A phenylalanine near the start of a helix was the most distinctive residue of this site, on a response regulator from Rhizobiaceae. A leucine and a tyrosine extended it into a hydrophobic patch, bordered by acidic side chains.

The target sequence, possibly one domain of the protein: MNLPPEGGGPLSNLSALILEDAFLIAYEAEQALLELGANSVVIFQDLVEAVEAINRSDRFDLAVLDLSLSDGNSIEFAKTIKARGIPFVFTSGYAKPEEVATEFPDVPYLEKPYHFDRLKQVIQDLLKNR

The starting design, a 78-residue minibinder: SYRRVMREFLAGLEEVKDRAGELSLEEIRRRVAALVDEAIDEMDPEGRRRFVAYLRRMLFRPVGGEFMARYAEARLAQ

Modelled complex:
Amino acid sequence: MNLPPEGGGPLSNLSALILEDAFLIAYEAEQALLELGANSVVIFQDLVEAVEAINRSDRFDLAVLDLSLSDGNSIEFAKTIKARGIPFVFTSGYAKPEEVATEFPDVPYLEKPYHFDRLKQVIQDLLKNR
Amino acid sequence: SYRRVMREFLAGLEEVKDRAGELSLEEIRRRVAALVDEAIDEMDPEGRRRFVAYLRRMLFRPVGGEFMARYAEARLAQ
């Protein structure tokens, strides 16, 4: 009996960015992406560091963006991510704001608290539609 | 399991962060050290190595990441 070799997950060879300032949420999101086979995951706990990484031309293939952080919201950063063609999902403790609905109509929006199995499903669907 | 211990550790660390404005630095360090001790006590040797590596990755944003890594390393060297 020939079993298929265990291949990389759906995120094989992909680098992911997580923008999240809560330690536990960031850790669990990282674990979820690694379980999908991500090649690397980088966590940013504030906007300044995330902006610097993007400006350095660090390569990311997908992003998980907390909408609200202690140092501001991620809307302008998300516009940069969108302009670079990087698929992403928003996470937030609030209902989707009108600006997000207008500027990002096709971007998935996960309200906190969310199950990390749901995050994995949303990411897989997101990459399937690339 | 390692993941359960990590969840407990990170939840505790979040509580210290939330109260940091009302605590002295000495009190913050003491509380963080206690959290590290509790985590290490519940981990096997592989878990402890993973834990120290995780703490080092927190150094780019540490209210106590570098402190925690050094504390854990000193404890484990005994």

None of these binders was made or assayed, so every structure and outcome here is a prediction.

The binder began with its first helix across the patch, formed by target F23, L24 and Y27, while its third helix and the following loop covered one flank. Each mutant was built on the best design so far and compared with it.

The first mutant combined L to S at position 10 with R to E at position 61, and the predicted effect was strongly negative. Binder L10 had touched the whole patch from the first helix, while R61, in the loop, grazed target D46. The mutant could not be placed reliably on the target. Serine offers little hydrophobic surface and glutamate could repel D46, so either might have been responsible.

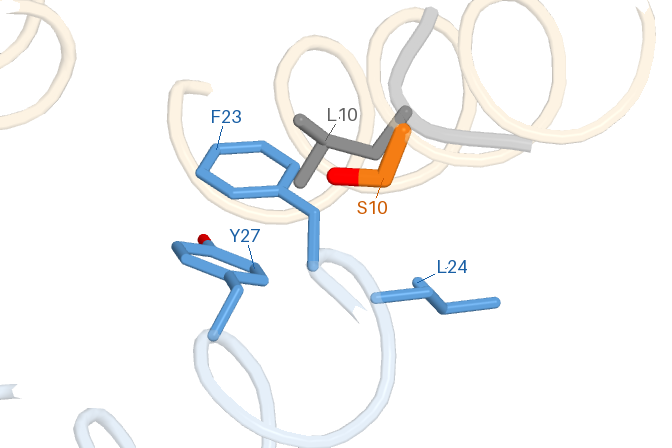
L10S beside target F23, L24 and Y27, with the old side chain gray, the new one orange and target residues blue. Dashes in these pictures mark polar contacts in a single prediction; some don't hold up in repeat predictions, and the text doesn't count them.

E to L at position 14 was computed to be very unfavorable. From the first helix, binder E14 had leaned against target F23 and hydrogen bonded to its backbone. A leucine side chain cannot make that bond, which may be why no convincing complex emerged.

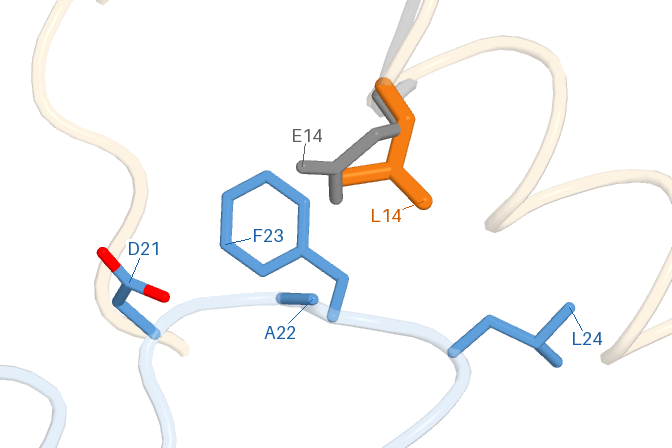
E14L laid onto the earlier design's pose, with target D21, A22, F23 and L24.

With M to L at position 6, the design underperformed badly in silico. Binder M6, also in the first helix, had rested on target Y27, and the mutant's placement was uncertain. Perhaps flexible methionine fitted against the ring in a way branched leucine could not.

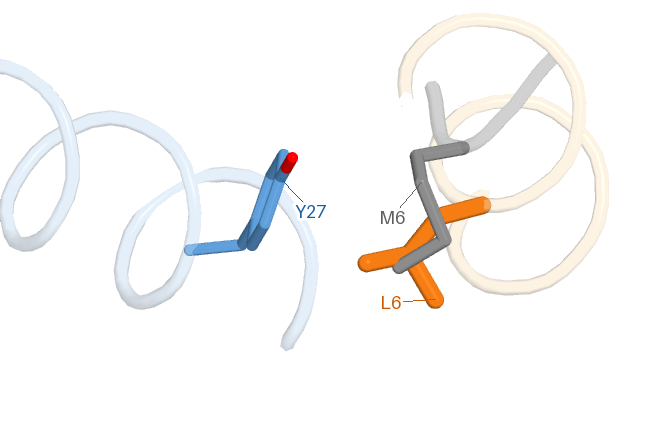
M6L next to target Y27.

E to F at position 14 had a large negative predicted effect. An aromatic ring might in principle stack with target F23, but no dependable binding mode appeared. Like leucine, phenylalanine gave up the hydrogen bond to the target backbone.

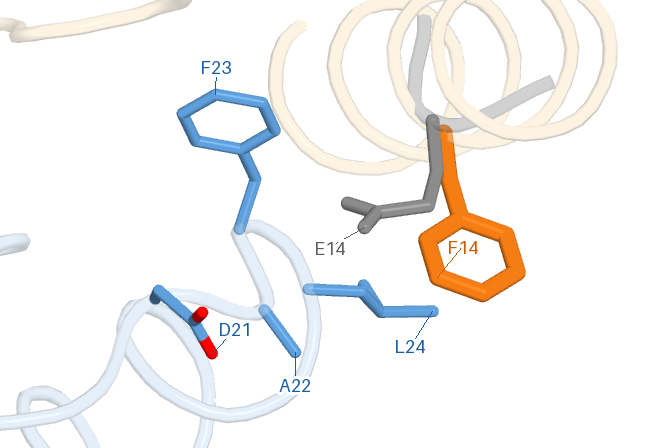
E14F with target D21, A22, F23 and L24.

Pairing Y to R at position 2 with L to K at position 13 was computed to be highly unfavorable. In the first helix, binder Y2 had only brushed target Y27, whereas L13 lay against target F23. The mutant had no trustworthy pose. A charge in place of that hydrophobic contact was a plausible cause, though the mutations were not separated.

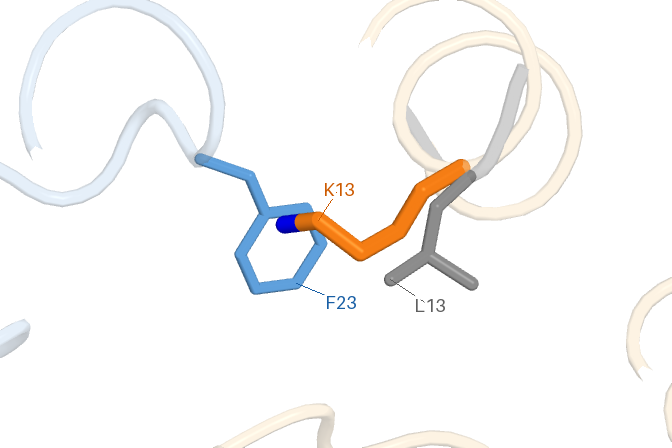
L13K laid onto the earlier design's pose, near target F23.

M to L at position 58 was roughly neutral in silico. In this binder loop position, leucine touched target F23 as methionine had, apparently serving equally well. The starting design remained the best design so far.

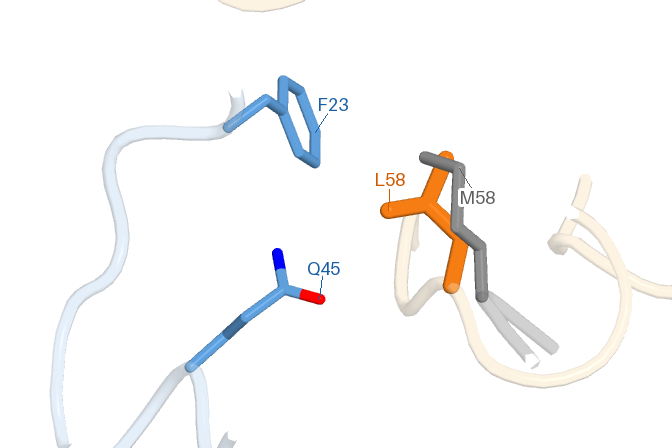
M58L with target F23 and Q45.

For M to H at position 58, the predicted effect was positive. The side chain traded its contact with target F23 for one with I43, on a target strand. The flat, partly polar ring may have suited this border of the patch better than an aliphatic chain. H58 was carried forward.

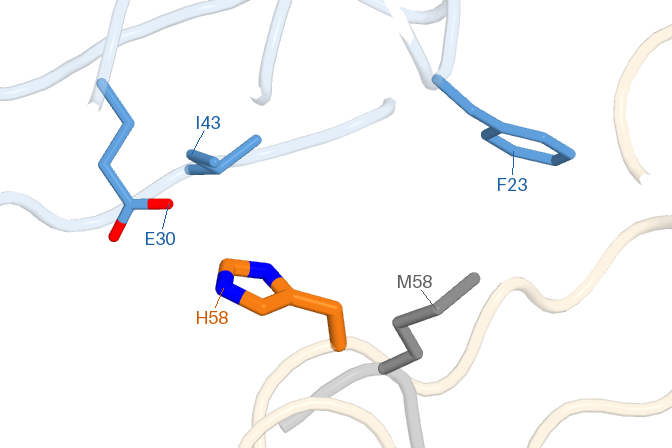
M58H among target F23, E30 and I43.

The next mutant, R to D at position 7 plus F to E at position 60, underperformed by a wide margin in silico. Binder R7 had reached from the first helix along target L24 to a salt bridge with E28, and F60 in the loop had touched target F23. No reliable complex was found. Both the charge reversal and the lost ring could have contributed.

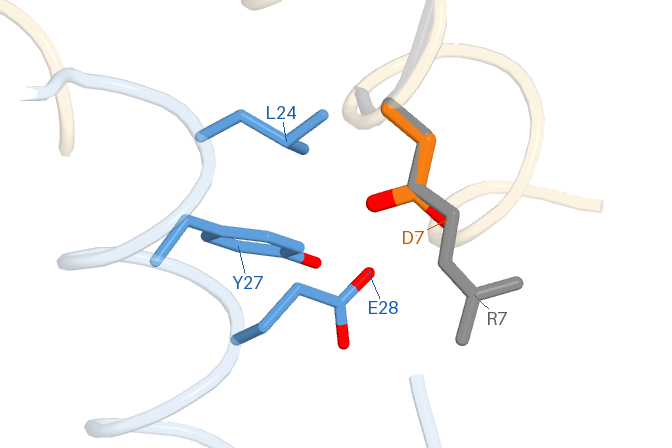
R7D laid onto the earlier design's pose, with target L24, Y27 and E28.

K to E at position 17 was computed to be strongly unfavorable. Binder K17, in the first helix, had lain along target F23 and hydrogen bonded to the backbone of D21. Glutamate only skimmed F23 and lost that bond, probably because it cannot donate one to a carbonyl. Binder E14 gained contact with F23, but R61 lost its salt bridge to target E49.

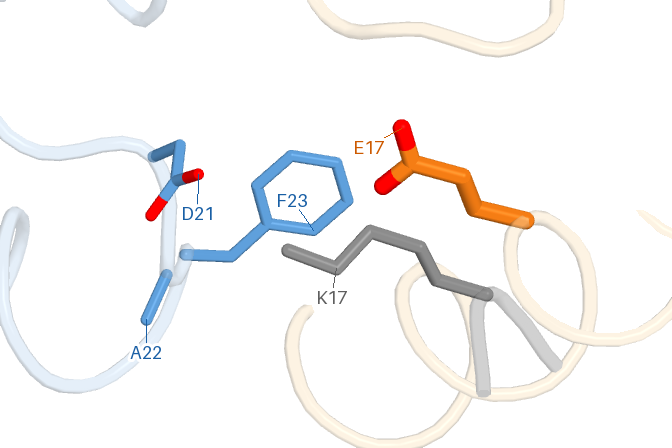
K17E beside target D21, A22 and F23.

L to Q at position 13 underperformed in silico. Glutamine still met target F23, and the backbone of binder L59 gained a hydrogen bond to target Q45. The contacts alone did not explain the decline, though a polar amide was probably a poorer partner for the ring than leucine.

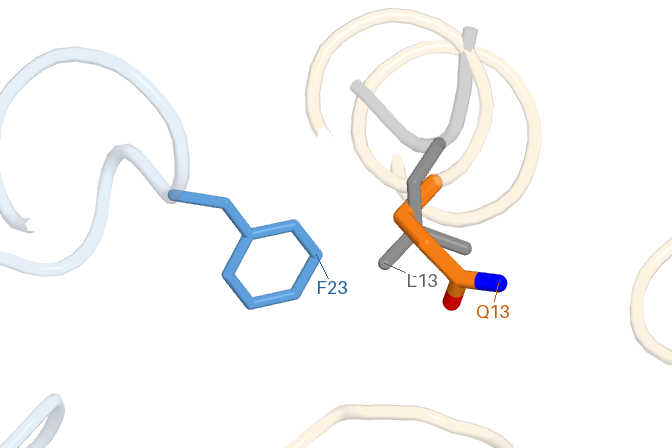
L13Q next to target F23.

L to P at position 59 was computed to be favorable. Leucine at this loop position had made no lasting contact, and proline only lightly touched target Q45 and E49. Since proline restricts the backbone, it may have steadied the loop in a useful shape. P59 joined H58 in the best design so far.

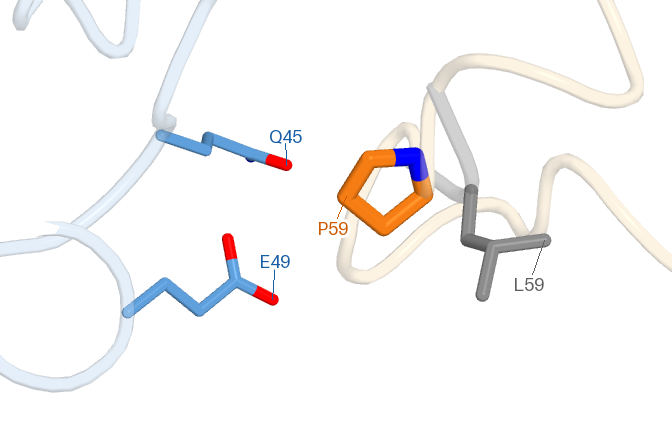
L59P near target Q45 and E49.

R to Q at position 3, together with R to E at position 7, had a sharply negative predicted effect. From the first helix, binder R3 had formed salt bridges with target E28 and E35 and touched Q31, while glutamine held on to none of them. Binder E7 kept contact with target L24 but put a negative charge near E28, formerly R7's partner. This acidic edge seemed to prefer positive charge, though neither mutation was tried alone.

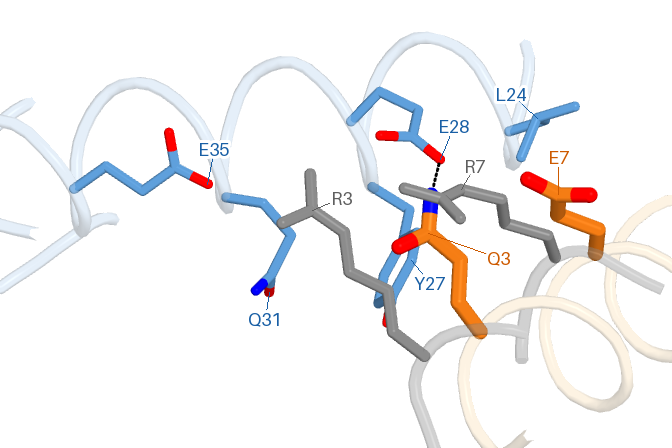
R3Q and R7E with target L24, Y27, E28, Q31 and E35.

A mutant with R to G at position 7 and V to A at position 63 fell far short in silico. Glycine lost the salt bridge to target E28 and hardly reached L24, while alanine in the loop dropped valine's contact with target F23. Binder E14 shifted from target A22 toward F23, and the backbones of binder F60 and R61 lost their hydrogen bonds to target Q45. The blame could not be assigned to one mutation.

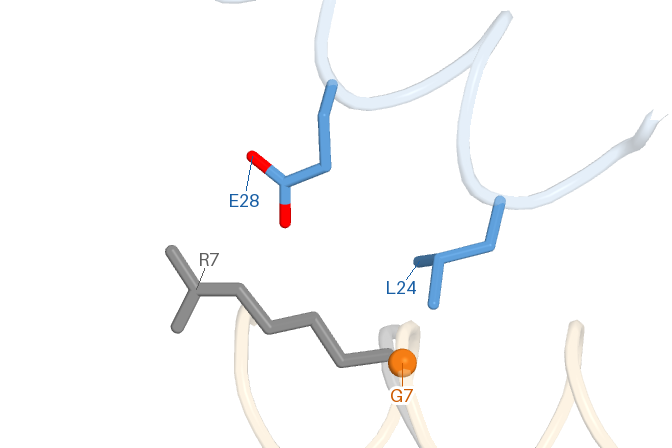
R7G beside target L24 and E28.

L to E at position 25 was computed to be very unfavorable. Neither residue engaged the target from this spot in the binder's second helix. Yet binder E14 again slid from target A22 to F23, and the loop's backbone bonds to target Q45 disappeared. The effect was presumably indirect, perhaps through the binder's own packing.

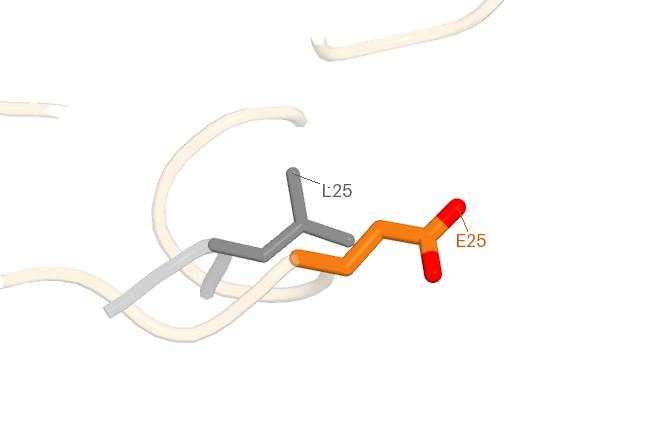
L25E, with no target residue close enough to be drawn.

For E to Y at position 14, the predicted effect was large and negative. Tyrosine touched target A22 and F23 but lacked glutamate's hydrogen bond to the F23 backbone. Its hydroxyl, at the far end of a bulky ring, was probably misplaced for the job.

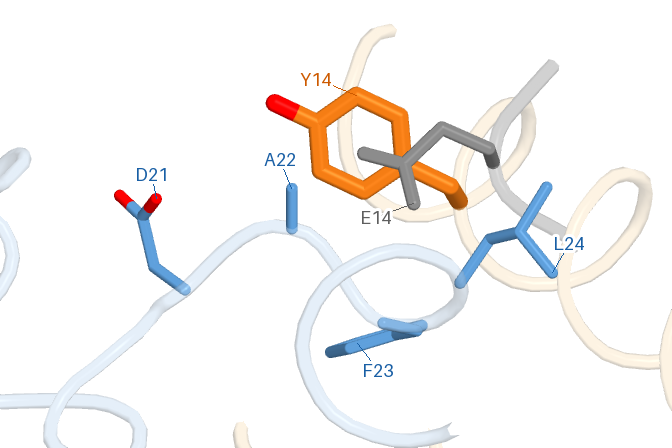
E14Y with target D21, A22, F23 and L24.

L to F at position 13 underperformed severely in silico. The new ring reached target F23, but binder V63 lost its own contact there, and F60 and R61 lost their backbone bonds to target Q45. The extra bulk may have pushed the loop aside. Together with lysine and glutamine, this suggested that both size and hydrophobicity mattered here.

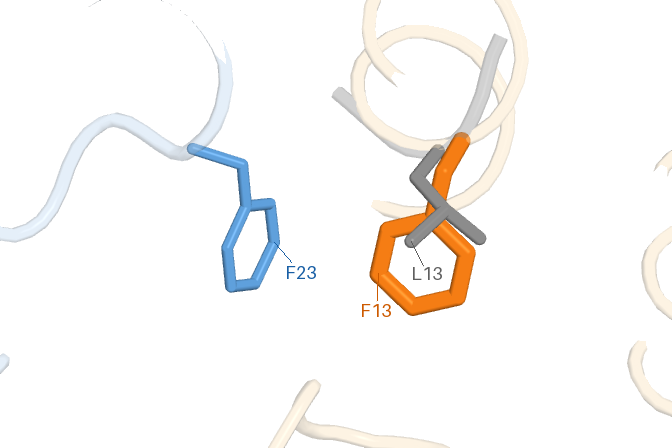
L13F against target F23.

The mutant with V to S at position 32 and Y to R at position 54 outperformed the best design so far in silico. Position 32, in the second helix, stayed out of the interface. In the third helix, R54 kept tyrosine's contact with target Y27 and added a salt bridge to target E30. Binder E14 gained contact with target F23 and a hydrogen bond to the L24 backbone, while binder V63 left F23. The salt bridge was a tempting explanation, but serine's share was unknown. Both mutations were kept.

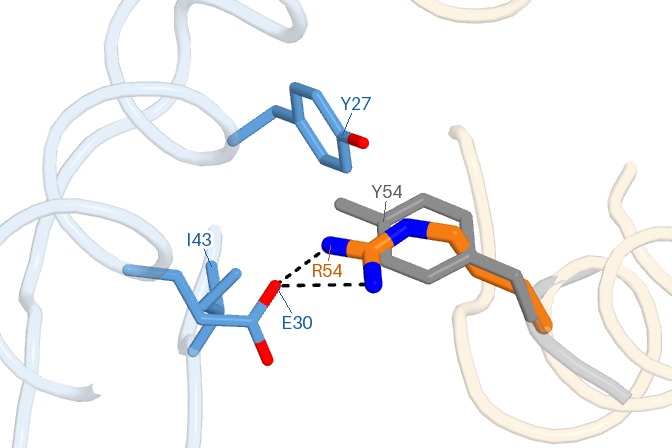
Y54R with target Y27, E30 and I43.

E to Q at position 14 made little predicted difference and was not adopted. Glutamine kept the contact with target F23 and the hydrogen bond to its backbone, while giving up the interactions with A22 and L24. Set against leucine, phenylalanine and tyrosine, this suggested that a well-placed hydrogen bond mattered more than the charge.

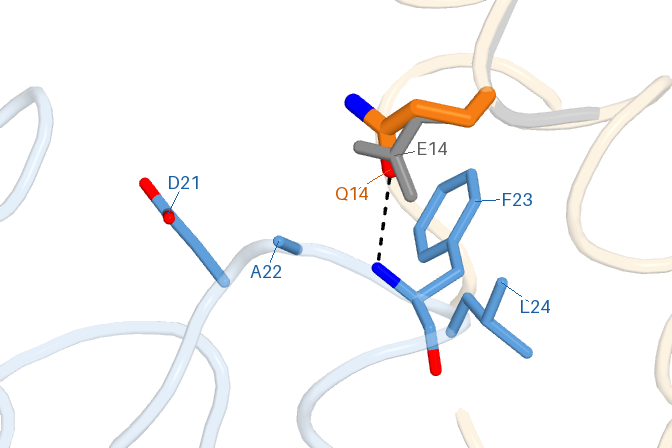
E14Q with target D21, A22, F23 and L24.

The best design overall carried S32, R54, H58 and P59. It far outperformed the start in silico, with a confidently modelled interface.

Its sequence: SYRRVMREFLAGLEEVKDRAGELSLEEIRRRSAALVDEAIDEMDPEGRRRFVARLRRHPFRPVGGEFMARYAEARLAQ

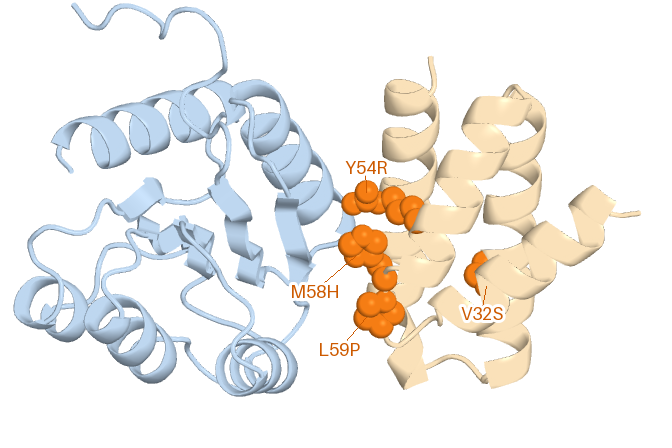
The final complex, with the target pale blue, the binder pale orange and side chains that differ from the start as orange spheres.

The predictions favored a binder that covered target F23, L24 and Y27 with well-fitted hydrophobic side chains: methionine at 6, leucine at 13 and, on the weaker evidence of paired mutations, leucine at 10 and phenylalanine at 60. Beside the patch, they favored hydrogen bonds to the target backbone, from glutamate or glutamine at 14 and lysine at 17. Arginines at 3, 7, 54, 57 and 61 matched the acidic rim of target E28, E35, E30, D46 and E49, although none was tested on its own. In the loop, histidine at 58 and proline at 59 were preferred, with the following backbone bonded to target Q45.

The things to avoid, by the same predictions, were hydrophobic or aromatic residues at 14, polar or bulkier ones at 13, leucine at 6, and new acids at 17 or facing the acidic rim. Even away from the interface, glutamate at 25 was computed to be costly.